Designing an antibody against TsaE

A tyrosine in a target loop, followed directly by an arginine, a leucine and a lysine, is the landmark of this site. The target is TsaE, a tRNA threonylcarbamoyladenosine biosynthesis protein from the Parcubacteria group, and the binder is an antibody Fv. Every structure and outcome here comes from prediction, with nothing measured at the bench.

Target sequence: MKKVSKNKTETSKIAKIFIDRHLKQIKNRKEAVVVGLLGDLGVGKTTFTQAVAKHLGVSNRVSSPTFVVIKKYPIKFKGYKFFFHIDAYRLKNEKEILVLGWNEIITQPEHIIFIEWPENVKKVIPKSSKLIHISHIENKHRGFEFK

Starting design: VH: EVKLEESGGGLVQPGGSMKLSCAASGFTFSRYFMDWVRQSPEKGLEWVAEIDHKGRGYAIHYAESVKGRFTVSRDDSKSSVYLQMNSLRAEDTGIYYCSGIRFDYWGQGTLVTVSA VL: QVVLTQSPGIMSASPGEKVTITCSASSSVLIMYWFQQKPGTSPKLWIYSSSNLESGVPARFRGSGSGTSYSLTISRMEAEDAATYYCQQGNQFPLTFGGGTKLEIK

The two are predicted to dock like this:
Amino acid sequence: MKKVSKNKTETSKIAKIFIDRHLKQIKNRKEAVVVGLLGDLGVGKTTFTQAVAKHLGVSNRVSSPTFVVIKKYPIKFKGYKFFFHIDAYRLKNEKEILVLGWNEIITQPEHIIFIEWPENVKKVIPKSSKLIHISHIENKHRGFEFK
Amino acid sequence: EVKLEESGGGLVQPGGSMKLSCAASGFTFSRYFMDWVRQSPEKGLEWVAEIDHKGRGYAIHYAESVKGRFTVSRDDSKSSVYLQMNSLRAEDTGIYYCSGIRFDYWGQGTLVTVSA
Amino acid sequence: QVVLTQSPGIMSASPGEKVTITCSASSSVLIMYWFQQKPGTSPKLWIYSSSNLESGVPARFRGSGSGTSYSLTISRMEAEDAATYYCQQGNQFPLTFGGGTKLEIK
């Protein structure tokens, strides 16, 4: 499925619809919800993530966790308790995110995880994860491909 | 094979200017941040500057000791990163390395000597 | 900024001895990197993410620690391990290195 956004307002609408639909489709969950953000356009990934986080009730300003790698935000949304924003851009491979406690985070069904640059840690990304490819389209429009 | 090659070092007087270049090959240069790191006997290794790639807005950061005097830039079409150094001081003397692929690869360095 | 203090600054070890080099951070960091440098050469990434050995690094090396306290350990010193070792945090700008530990063979 493909969507195009002209601005931040349209991106926010796409993000809200996506996460509400995705969470409704999950049945008998035993692990965290994982969404991976692909593509080279970092600004587009962060904007989409901020929109989802705001919809989920994150009260603090969400910023890219570039160096910190993992940011954890408390939420109260449909039984979910924590939103994690992860940026694997600076990670060499899967071993680095494991050191930071990935296995402890992913095994909790009350967690929602958004991870940028999941391709850098591909071996630990669940096969059930939703992947969204975010790309630049002409005139600063954004393309979203939901895989 | 990944290669990084610095150039442009030499002798310069205090207050002078110099531009360093780093030519990169063997990887997709446009997908990685690039760093300058210098080394002297007195201070050891000292991070100088970083420039990110286009997808991250070419974000730039400097060490406090060089902020306002040094400018890092990159040219993705030439797979190159540059360090423009102005108002040079004796304490800027050292070997200047460029580093890429998350510090996995370093060039051989170019010597900068700031001396009257 | 995060100041990294390495200890010792210089040390010697005989072949077969256990070597421990420490790196103390002025505030908590998530992960630490270690670099090895031999005279006349560029630094090499040696240990990444505090405990993971870079490709080609001998298994006698070990990295450990968390928070403000990190170490590099060599279980049995060999002559080729004589070098200067630097810790580095990449957790926040400005990126910072430790002052280095020069390890010599007796």

Binder residues carry H: for the heavy chain or L: for the light chain, and target residues have no prefix. Numbering runs sequentially along each chain. Each mutant is made from, and compared with, the working design, meaning the best so far.

What does L:E54D do in CDR-L2? Result: The ranking hardly moves, and L:Glu54 stays. Both acids form a salt bridge with Lys92, whose flexible side chain can probably accommodate the shorter partner.

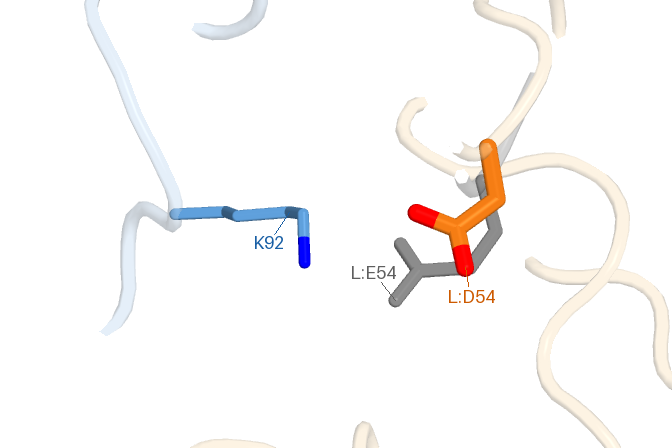
L:E54D beside Lys92, with the old side chain gray, the new one orange and the target's residues blue. Throughout, dashed lines are the polar contacts of just the one model drawn; the text counts only contacts that most of the models share.

How does H:H53N, in CDR-H2, fare? Result: It comes out ahead in the prediction and becomes the working design. Histidine hydrogen-bonds to Tyr89 and packs against Tyr89 and Trp117, while asparagine keeps only the hydrogen bond. The ring seems dispensable, though the contacts do not explain the gain.

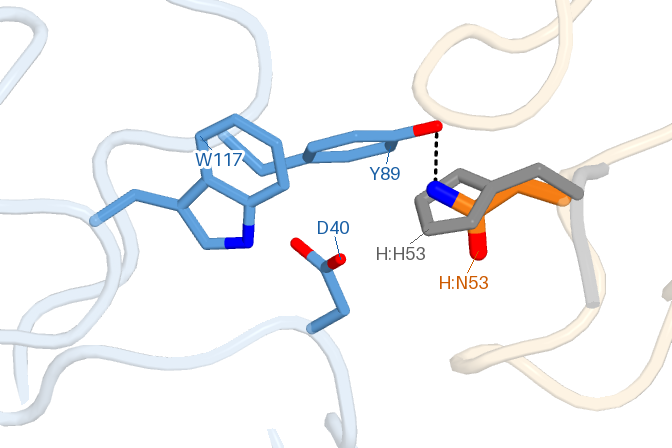
H:H53N with Asp40, Tyr89 and Trp117.

What follows from H:R102T in CDR-H3? Result: The mutant ranks far lower. Arginine lies along Arg90, Leu91 and Lys92, and with threonine the complex cannot be modelled reliably. A short, branched side chain probably cannot cover this stretch of loop.

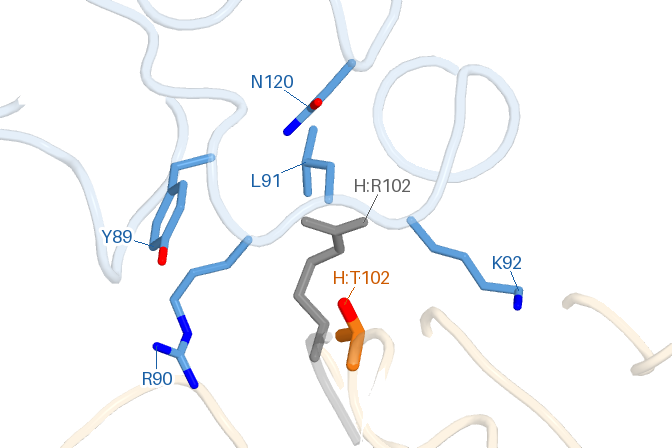
H:R102T with the target loop from Tyr89 to Lys92, and Asn120.

What is the effect of H:R31W in CDR-H1? Result: It is predicted to weaken binding greatly. Arginine pairs with Asp40 and Glu119 and rests against Trp117, whereas tryptophan offers a backbone hydrogen bond to Tyr89. H:Gly55 also loses its backbone bond with Gly42. New contacts from H:Asn53 and H:Arg102 do not compensate, suggesting that this acidic patch needs a positive charge.

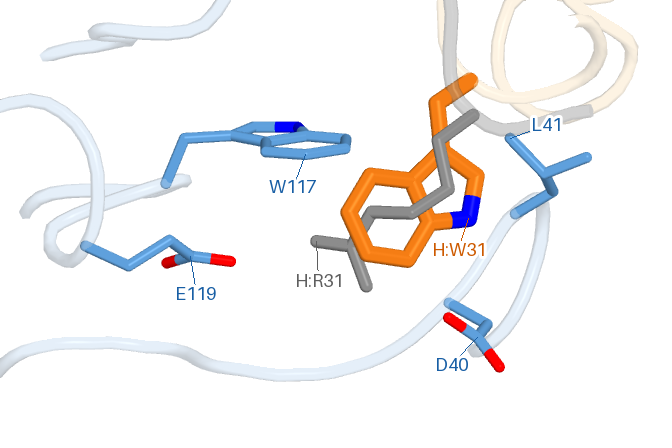
H:R31W with Asp40, Leu41, Trp117 and Glu119.

How does H:R31Y/H:R56Y/L:N91D compare? Result: It falls far behind in the prediction, with no dependable binding arrangement. Besides removing H:Arg31, it takes away H:Arg56 in CDR-H2, which pairs with Asp87 and packs against Tyr89. L:Asn91 in CDR-L3 only grazes Phe67. The lost salt bridges are a plausible cause, but the replacements cannot be judged separately here.

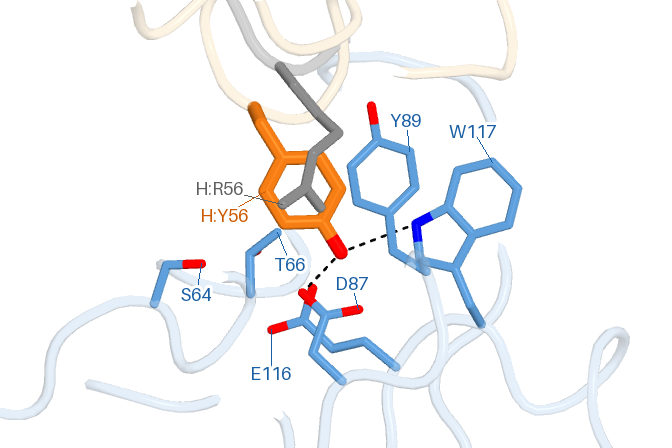
H:R56Y with nearby target residues, including Thr66, Asp87 and Tyr89.

What happens with L:L95A in CDR-L3? Result: A large reduction in affinity is expected. Leucine packs against Phe67, while alanine makes no lasting contact with the target. L:Tyr48 also shifts its packing from Glu96 to Lys95. Despite small additions elsewhere, the loss suggests that Phe67 needs a sizeable hydrophobic partner here.

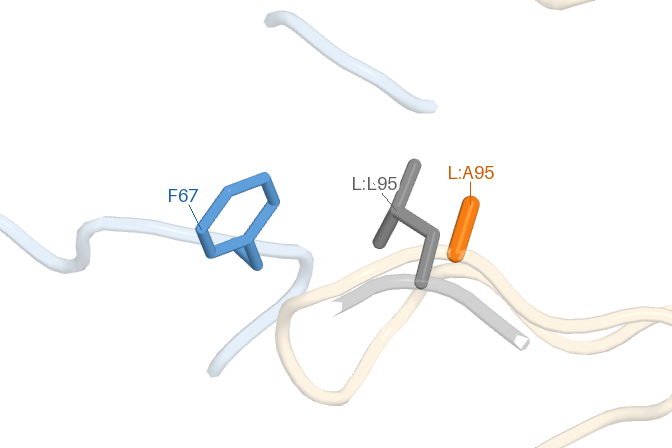
L:L95A beside Phe67.

Where does L:F93P, also in CDR-L3, rank? Result: It is about level with the working design and is not kept. Proline packs against Phe67 as phenylalanine does. Framework residue H:His61 now touches that ring too, while L:Asn91 and H:Arg102 gain hydrogen bonds to the backbones of Phe67 and Leu91, respectively. Extra contacts need not mean a better prediction.

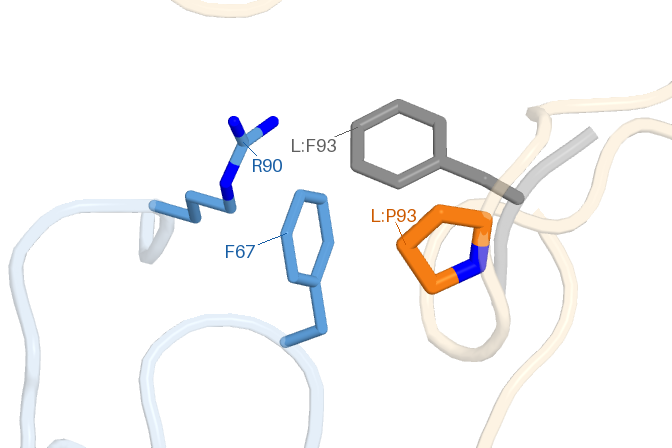
L:F93P with Phe67 and Arg90.

What does H:D104L do in CDR-H3? Result: The prediction puts it far behind, and no convincing complex emerges. Aspartate forms a salt bridge with Lys92, which leucine cannot do. The lysine's charged tip probably needs an acid here, even with L:Glu54 still present.

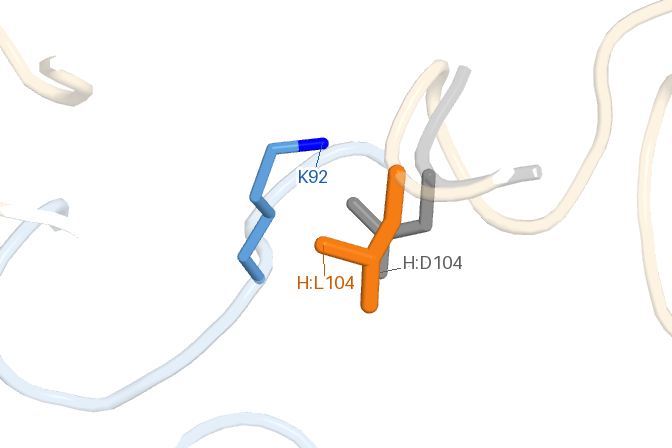
H:D104L beside Lys92.

How does H:N53H/H:R56N/L:N52T turn out? Result: It ranks much lower, and the antibody's placement becomes uncertain. Beforehand, H:Asn53 hydrogen-bonds to Tyr89, H:Arg56 pairs with Asp87, and L:Asn52 in CDR-L2 leans on Lys95. The starting design accommodates histidine at H:53, so suspicion falls more on the other replacements, although this mutant isolates neither.

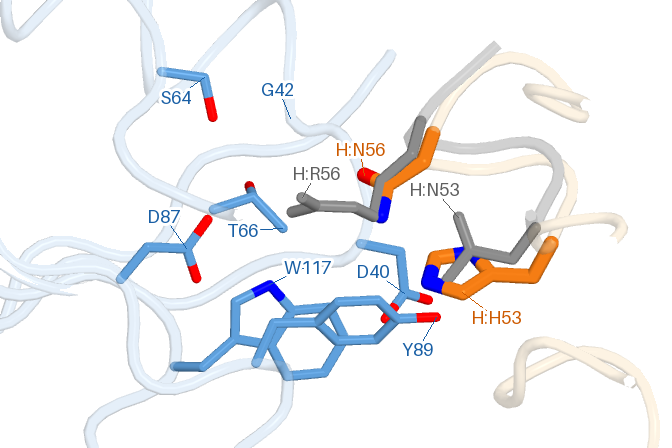
H:R56N and H:N53H with nearby target residues, including Asp87, Tyr89 and Trp117.

What comes of H:R102D? Result: Binding is predicted to weaken sharply. Arginine's packing along Arg90, Leu91 and Lys92 gives way to an unreliable model. An acid might seem suited to this basic loop, yet it fares poorly, as threonine does. Both are short, so reach may matter more than complementary charge.

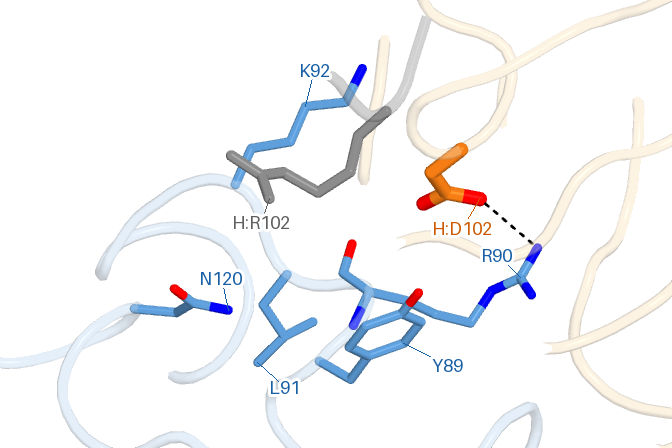
H:R102D with the loop from Tyr89 to Lys92, and Asn120.

What does H:F33Y/L:L30R/L:G90K bring? Result: It is expected to enhance affinity, and the whole set enters the working design. In CDR-H1, tyrosine preserves phenylalanine's packing on Tyr89 and Arg90 and its backbone hydrogen bond to Tyr89. In CDR-L1, arginine keeps leucine's contact with Val68, hydrogen-bonds to that residue's backbone and reaches Leu100, while neighboring L:Ile31 gains contact with Val99. In CDR-L3, lysine only brushes Phe67, as glycine does. The credit belongs to the set as a whole.

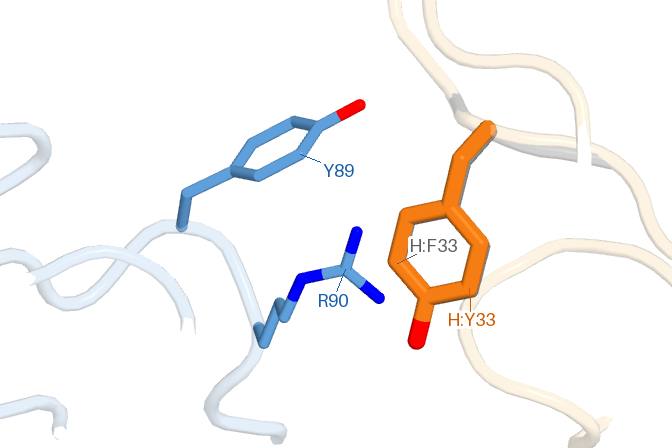
H:F33Y with Tyr89 and Arg90.

How does H:Y32H fare in CDR-H1? Result: The prediction is essentially unchanged, so H:Tyr32 remains. Either ring makes only glancing contact with Tyr89, which may explain the tolerance. A new backbone bond between H:Gly55 and Val43 brings no clear benefit.

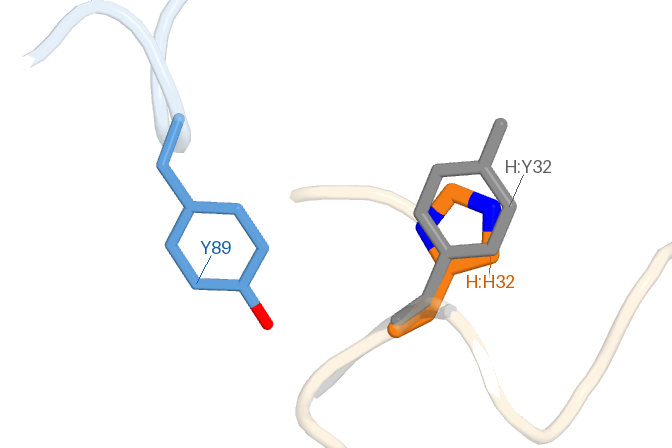
H:Y32H beside Tyr89.

What is the effect of L:I31F in CDR-L1? Result: It ranks about the same and is set aside. Isoleucine touches Val99, and the larger phenylalanine spreads across Glu96, Val99 and Leu100 on a target helix. Meanwhile Glu96 loses its packing with L:Tyr33 and its hydrogen bond with L:Ser49. The gains and losses may cancel.

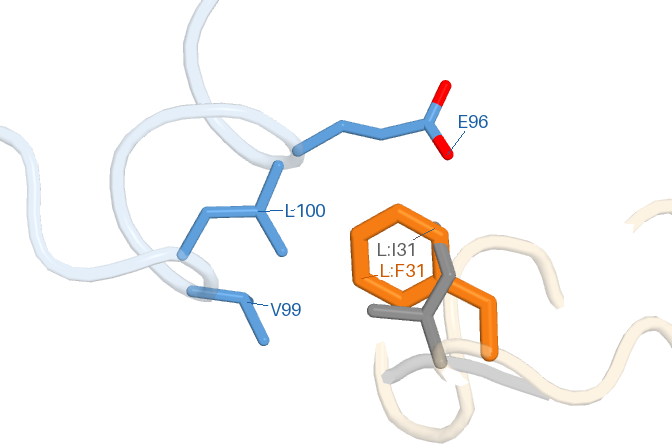
L:I31F with Glu96, Val99 and Leu100.

What does H:R56N do alone? Result: It comes out far behind in the prediction. Arginine's salt bridge with Asp87 and packing on Tyr89 disappear, leaving asparagine skimming Thr66 and Tyr89. H:Arg31 also loses Asp40, and H:Gly55 loses Gly42. A long, positive side chain appears to steady this whole region, which fits the earlier mutants carrying tyrosine or asparagine here.

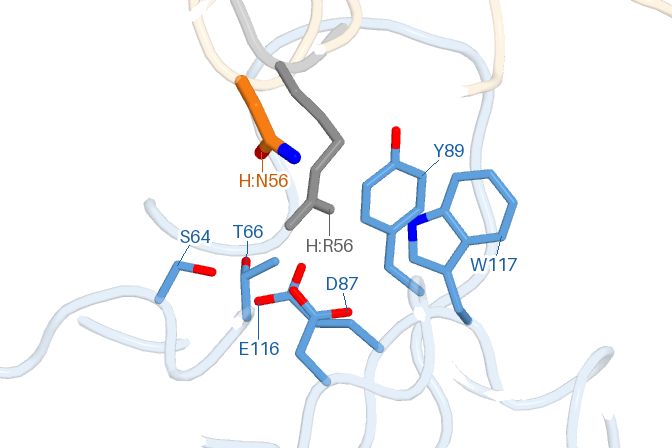
H:R56N with nearby target residues, including Thr66, Asp87 and Tyr89.

How does L:F93P fare in the present working design? Result: It ranks higher and is carried forward. Proline again takes over the packing on Phe67 and H:His61 joins in, while L:Ile31 loses Val99. The earlier test showed no clear change, so the benefit may depend on the H:F33Y/L:L30R/L:G90K background. The contacts do not reveal why.

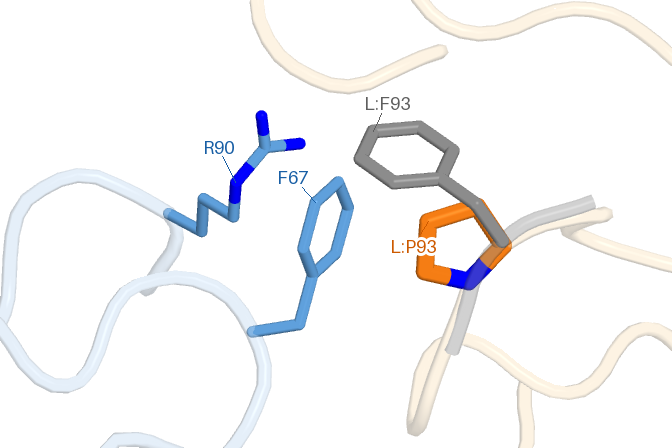
L:F93P with Phe67 and Arg90.

What follows from L:R30D in CDR-L1? Result: Predicted binding holds roughly steady, and L:Arg30 stays. Aspartate keeps the contact with Leu100 but gives up the hydrogen bond to the Val68 backbone, and framework residue L:Leu45 loses touch with Lys92. Neither that bond nor the positive charge appears essential.

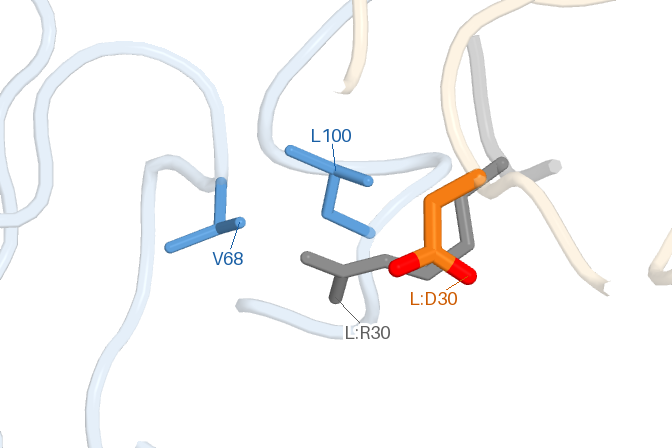
L:R30D with Val68 and Leu100.

The best design overall carries H:F33Y/H:H53N/L:L30R/L:G90K/L:F93P. It ranks far above the starting design, and its interface is predicted with confidence.

Final design: VH: EVKLEESGGGLVQPGGSMKLSCAASGFTFSRYYMDWVRQSPEKGLEWVAEIDNKGRGYAIHYAESVKGRFTVSRDDSKSSVYLQMNSLRAEDTGIYYCSGIRFDYWGQGTLVTVSA VL: QVVLTQSPGIMSASPGEKVTITCSASSSVRIMYWFQQKPGTSPKLWIYSSSNLESGVPARFRGSGSGTSYSLTISRMEAEDAATYYCQQKNQPPLTFGGGTKLEIK

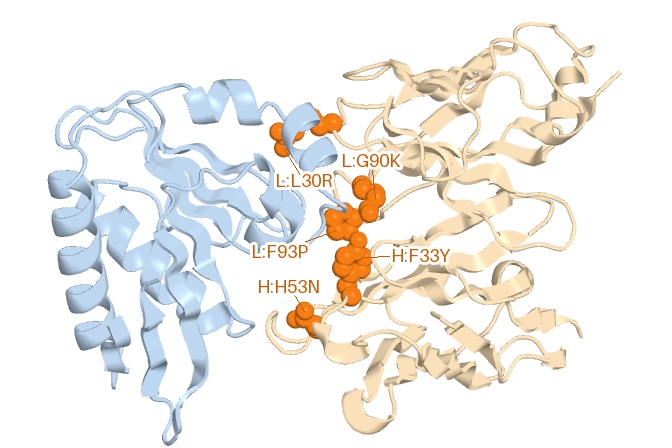
The whole final complex, with the target pale blue, the binder pale orange and the side chains that differ from the start as orange spheres.

The predictions favor a binder that surrounds the loop from Tyr89 to Lys92 and matches the charges around it. They call for arginine at H:31 facing Asp40 and Glu119, arginine at H:56 facing Asp87, and an acid at H:104 facing Lys92. They also favor the long arginine at H:102 lying along the loop, and a hydrophobic side chain such as leucine at L:95 against Phe67.

Around that core, the preferred design has an aromatic ring at H:33, a small hydrogen-bonding asparagine at H:53 and, in this background, proline at L:93. It also retains H:Glu50 and H:Asp52 against Arg90, and L:Tyr33, L:Tyr48 and L:Ser49 around Glu96, although no mutant tests them. Positions H:32, L:30, L:31 and L:54 tolerate the alternatives tried. The changes to avoid, on these predictions, are neutralizing H:31, H:56 or H:104, shortening H:102, and trimming the hydrophobic side chain at L:95.